# Substitutions in a minibinder against a HigB family toxin

The target is a type II toxin-antitoxin system HigB family toxin from Bacteroidota.

Target sequence: MKVHLIKESTIDRFTLDHARSKSSFDEWLKKLKTAIWHSPADIRGSYPAADLLGNGSDRVIFDIGGNNYHMVCKYFFGPNRVHLSICWIGTHAEYTHLCRRGLQYPIYIY

Starting binder sequence: LSEALTLRISEAFDREFDAFKARVMREAAELARRLRASGLGLSEREVAELVSEYVHRRSLEFFRDFDRRGEAEIRRQ

All structures and binding changes described here are computational predictions, not experimental observations.

## D14Y

The predicted verdict on D14Y is a severely impaired binder. In the first helix, binder D14 forms salt bridges with target R59 and K74. The mutant cannot be placed reliably, perhaps because a bulky, neutral ring fits poorly between these basic side chains. The starting design remains the incumbent, the best so far.

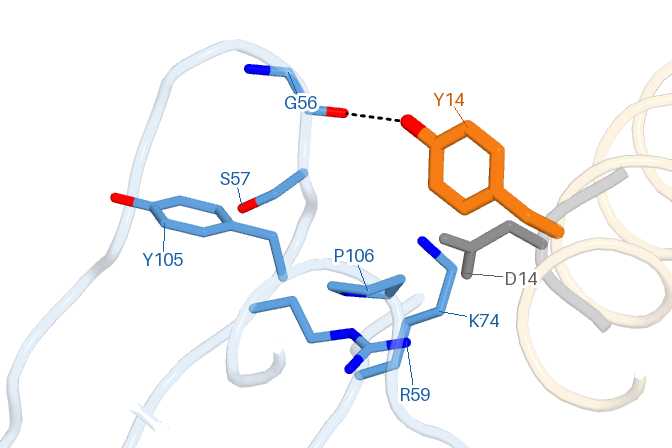
D14Y is shown with target R59, K74 and P106, with the old side chain gray, the new one orange and target residues blue. These views use one predicted model apiece and draw its polar contacts as dashes; the text follows the consensus of the predictions, so the two can differ.

## S10L

With S10L, predicted binding drops sharply. Binder S10, also in the first helix, lies against target P106 and I107 and hydrogen-bonds to the backbone of Y108. Leucine lacks the hydroxyl and may crowd this loop, although the mutant's placement is too uncertain to tell. It is discarded.

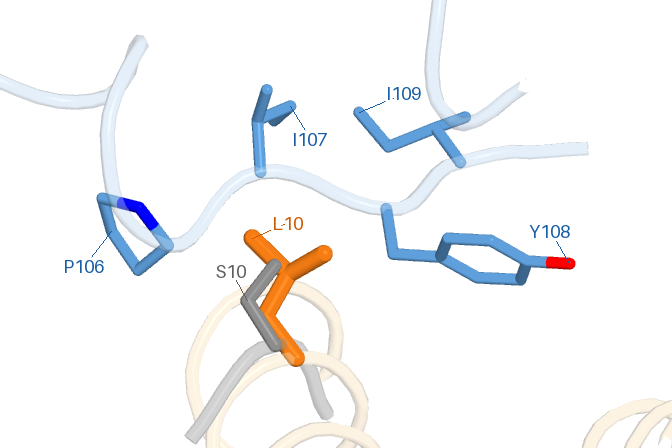
S10L is shown with target P106, I107, Y108 and I109.

## S52D/F63H/E71R

S52D/F63H/E71R likely favors complex formation and becomes the incumbent. In the second helix, D52 replaces a marginally engaged serine and forms a salt bridge with target R81, which binder E49 relinquishes. Binder H63 keeps the phenylalanine's contact with target I6 and adds a hydrogen bond to S85. Binder R71 rests on target Y110, despite the like charge of R13 nearby. No substitution can be credited individually.

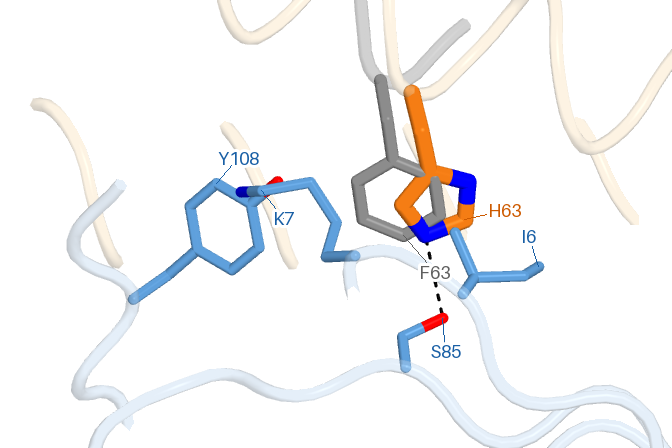
F63H is shown with target I6, K7, S85 and Y108.

## L60D

For L60D, the predicted verdict is an improved binder, and the substitution is carried forward. Binder L60 only grazes target H4 and I6, whereas aspartate hydrogen-bonds to H4, as binder H56 now does too. A polar partner plausibly suits this strand histidine better than a loosely engaged leucine.

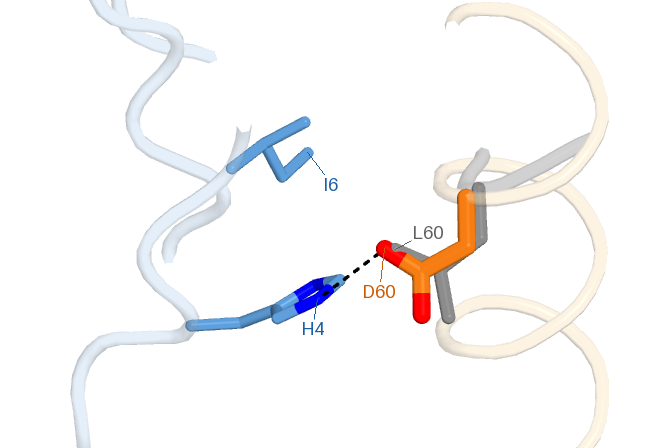
L60D is shown with target H4 and I6.

## D67W

Modelled binding falls steeply with D67W, leaving the incumbent in place. Binder D67 forms a salt bridge with target K7 and a hydrogen bond with Y108. Tryptophan instead lies along target Y108, I109 and Y110, while binder R71 and I74 lose contact with Y110. The large ring may disturb how the target's C-terminal tail sits against the second helix.

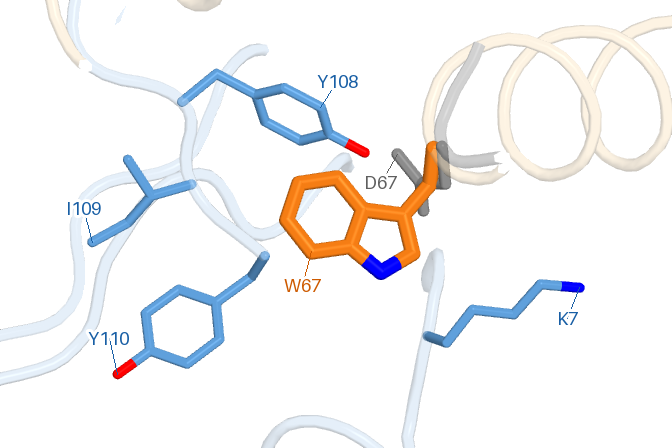
D67W is shown with target K7, Y108, I109 and Y110.

## D14N

D14N is expected to favor complex formation and joins the incumbent. Binder residue 14 exchanges its salt bridges to target R59 and K74 for hydrogen bonds to R59 and the backbone of P106. Unlike aspartate, asparagine can donate as well as accept hydrogen bonds, and it is far smaller than tyrosine. Compact size and matched hydrogen bonding appear to matter more here than charge.

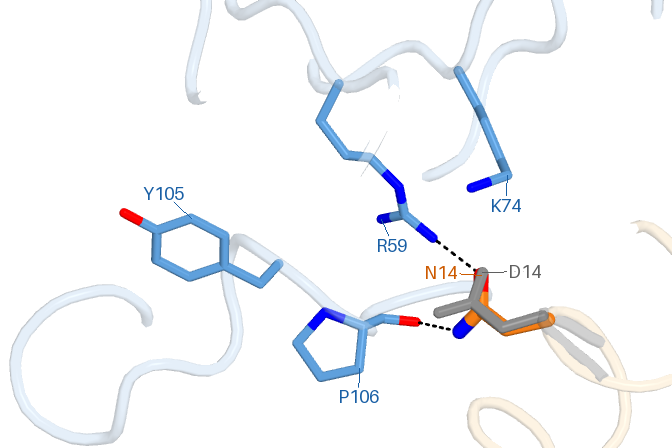
D14N is shown with target R59, K74, Y105 and P106.

## G70M

G70M is predicted to give an equivalent binder and is not adopted. Binder G70, late in the second helix, has no persistent partner, whereas methionine reaches target Y108 and I109. The contacts do not explain why this added packing brings no gain.

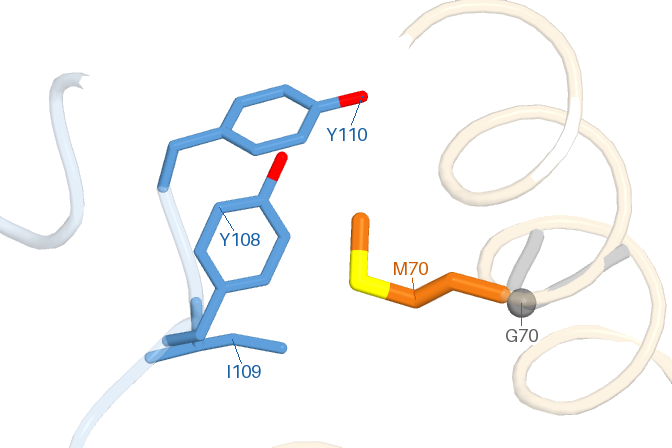
G70M is shown with target Y108, I109 and Y110.

## F66W

Given F66W, computed binding declines sharply, so phenylalanine stays. Binder F66 rests against target Y108, but tryptophan makes no lasting contact with the target. Neighboring binder D67 also loses its hydrogen bond to target Y108 and its contact with Y110. The larger ring probably cannot occupy the same space.

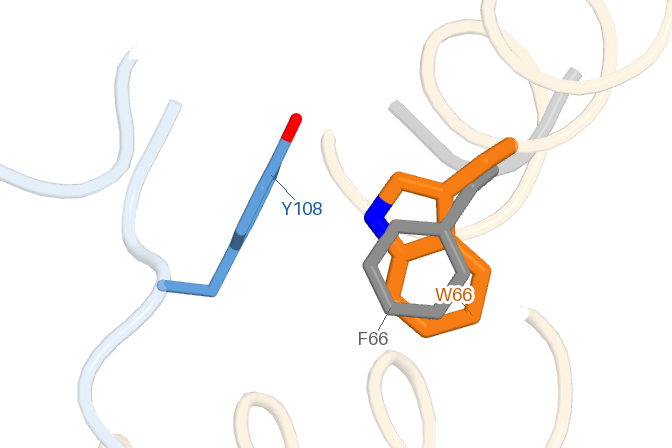
F66W is shown with target Y108.

## F13V

F13V likely disfavors complex formation strongly and is rejected. Binder F13 meets target Y108 from the first helix. The mutant has no dependable modelled arrangement, so its contacts are unknown, but a short, branched valine would plausibly fall short of the tyrosine and also support the helix less well.

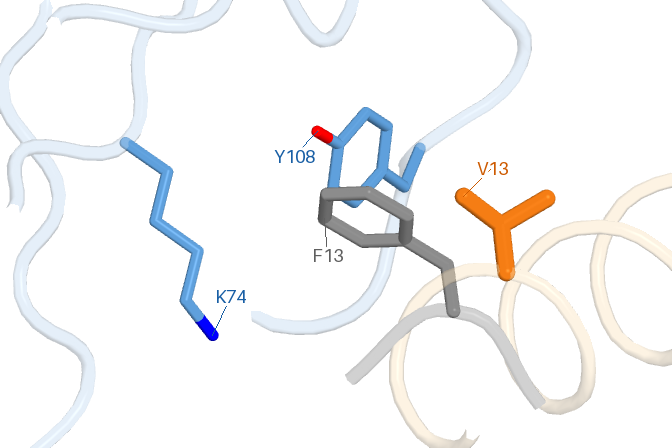
F13V is shown with target K74 and Y108.

## E3Q/F17L/K21S

The computed verdict on E3Q/F17L/K21S is a greatly impaired binder, and the incumbent stands. Binder Q3 reduces a salt bridge with target R101 to a hydrogen bond. Binder L17 keeps target K74 but loses F76, while binder S21 still touches F76 but cannot form lysine's salt bridge with D58. Responsibility among these first-helix changes is unresolved.

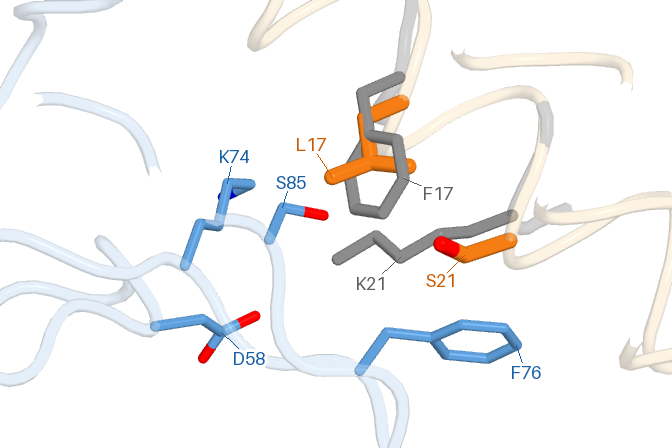
F17L and K21S are shown with target D58, K74, F76 and S85.

## N14D/V55M/R71E

Predicted binding drops with N14D/V55M/R71E, which is set aside. Binder D14 regains its salt bridges but gives up the hydrogen bond to the backbone of target P106. Binder M55 keeps target P79 and trades H83 for F76, and binder E71 stays on target Y110, adding a backbone hydrogen bond. The decline agrees with the earlier preference for asparagine, though the other substitutions may contribute.

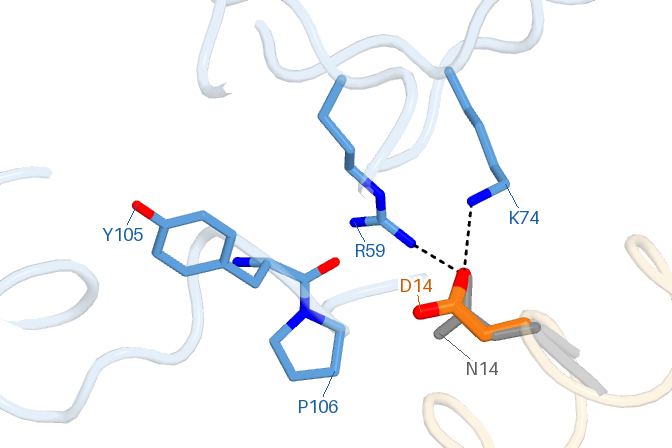
N14D is shown with target R59, K74, Y105 and P106.

## L7K/K21M/R71Y

L7K/K21M/R71Y is expected to disfavor complex formation heavily and is not kept. The binder shifts on the target. Its M21 loses lysine's salt bridge with target D58 and lies against I6, F76 and H83. Binder K7 retains target L103 and adds P106, while binder Y71 leaves target Y110. Losing the D58 pairing may free the first helix to move, but that effect is not isolated.

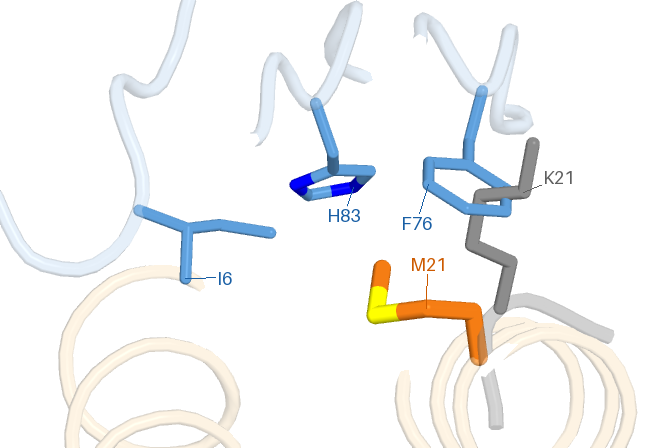
K21M is shown with target I6, F76 and H83, the old binder superposed on the new pose.

## H56I

H56I yields an improved binder by prediction and enters the incumbent. In the middle of the second helix, binder H56 contacts target H4, while isoleucine touches both H4 and R81. Its nonpolar side chain may fit well between the histidine ring and the arginine's aliphatic stem, with binder D60 supplying the hydrogen bond to target H4.

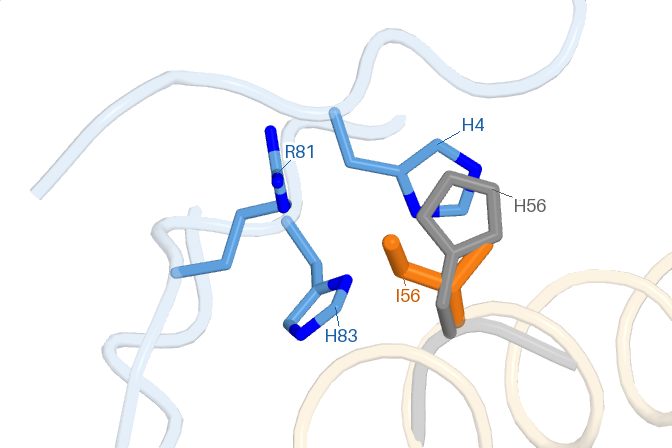
H56I is shown with target H4, R81 and H83.

## E3K

With E3K, predicted binding stays level, and glutamate is retained. Near the binder's N-terminus, E3 forms a salt bridge with target R101 and touches L103, whereas lysine scarcely reaches R101. Tolerance of a charge reversal suggests that this peripheral pairing contributes little.

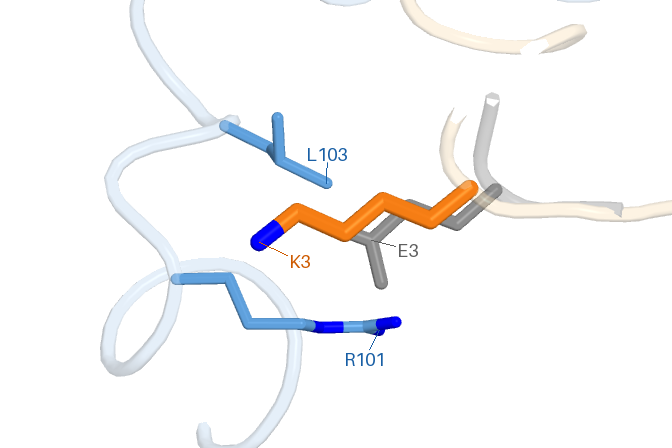
E3K is shown with target R101 and L103.

## D60R/H63F/R71L

D60R/H63F/R71L likely disfavors complex formation, so the incumbent is unchanged. Binder R60 still hydrogen-bonds to target H4, and binder L71 stays on target Y110, adding a backbone hydrogen bond. Binder F63 preserves packing with target I6, S85 and Y108 but loses the hydrogen bond to S85. That loss is a plausible cause, as is added positive charge near a basic surface, but neither is tested separately.

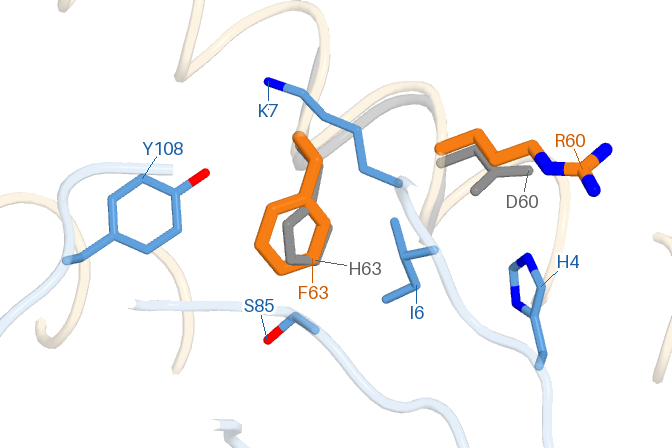
H63F and D60R are shown with target H4, I6, K7, S85 and Y108.

## F17M

The predicted verdict on F17M is an equivalent binder, and phenylalanine is kept. At binder position 17, methionine preserves the contacts with target K74 and F76, including the one leucine lost in the earlier triple mutant. Hydrophobic reach seems to suffice without an aromatic ring.

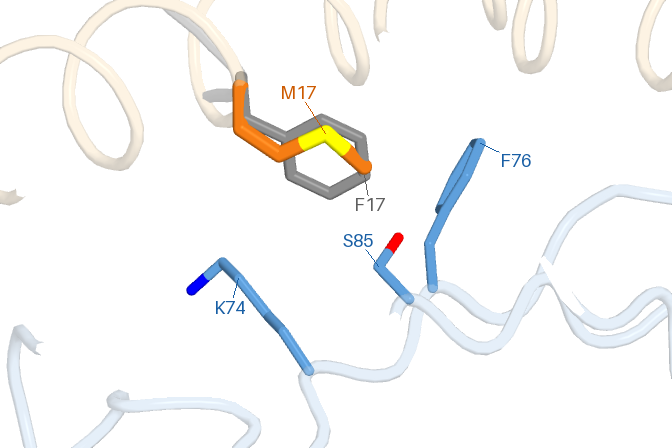
F17M is shown with target K74, F76 and S85.

## L7F/I9L/S59A

Computed binding holds steady with L7F/I9L/S59A, and none is carried forward. Binder residue 7 moves from target P106 to L103, and binder L9 reaches target Y110, where isoleucine merely brushed Y108. Binder A59, like serine, only skirts target H4, I6 and H83. These positions appear permissive, although opposing effects could cancel.

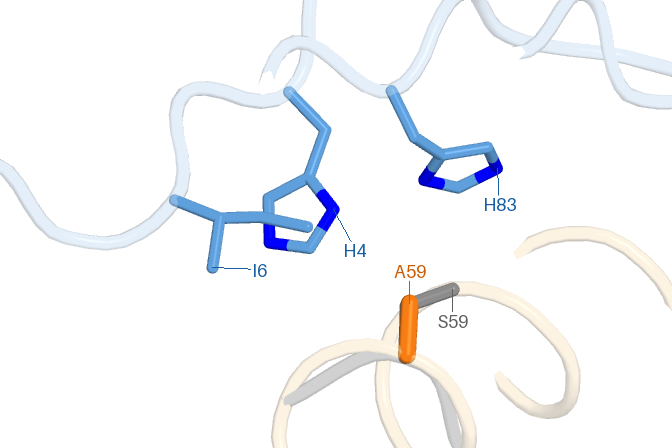
S59A is shown with target H4, I6 and H83.

## D67K

D67K likely leaves complex formation unaffected and is not adopted. Binder K67 loses the salt bridge with target K7 and the hydrogen bond to Y108, and approaches the like-charged R13, yet still touches Y110. Those polar bonds therefore seem dispensable, which points to bulk or shape as the difficulty with tryptophan.

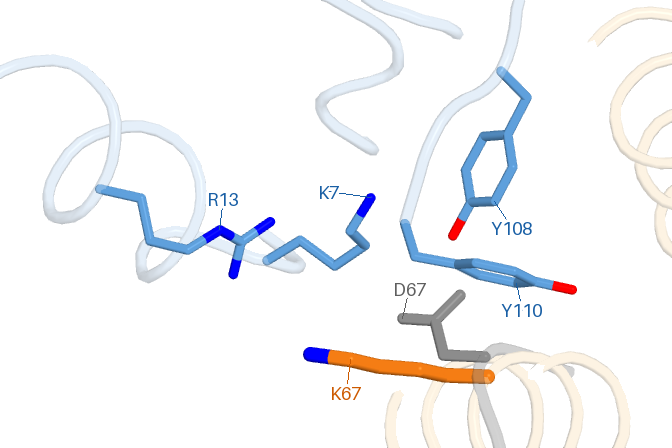
D67K is shown with target K7, R13, Y108 and Y110.

## The final design

The best design carries D14N/S52D/H56I/L60D/F63H/E71R. It is predicted to bind far better than the starting design, with a confidently modelled interface.

Final binder sequence: LSEALTLRISEAFNREFDAFKARVMREAAELARRLRASGLGLSEREVAELVDEYVIRRSDEFHRDFDRRGRAEIRRQ

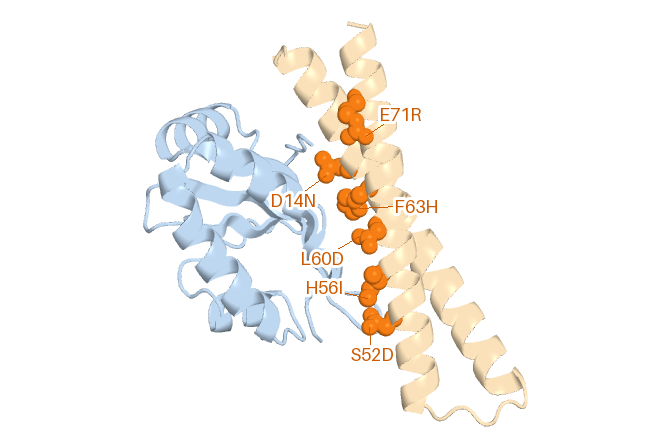
The final complex is shown with the target pale blue, the binder pale orange and side chains that differ from the start as orange spheres.

## What the target wants from a binder

Around the target's C-terminal loop, the predictions favor a small hydrogen-bonding serine at binder position 10, asparagine at 14 to link target R59 with the P106 backbone, and phenylalanines at binder 13 and 66 against target Y108. Binder position 17 suits a long hydrophobic side chain spanning target K74 and F76. Lysine at binder 21, paired with target D58, is worth preserving, although it was only replaced in combinations.

On the second helix, the predictions favor isoleucine at binder 56 against target H4 and R81, and aspartate at binder 60 bonded to target H4. Binder D52 paired with target R81, binder H63 bonded to target S85, and binder R71 on target Y110 are supported only as a group.

The substitutions to avoid, by prediction, are leucine at binder 10, valine at 13, tyrosine at 14 and tryptophan at 66 or 67. Charge at binder 3 and 67 appears to matter little, and extra packing from 70 brings no computed gain. Well-fitted side chains and specific hydrogen bonds seem to serve this surface better than added bulk.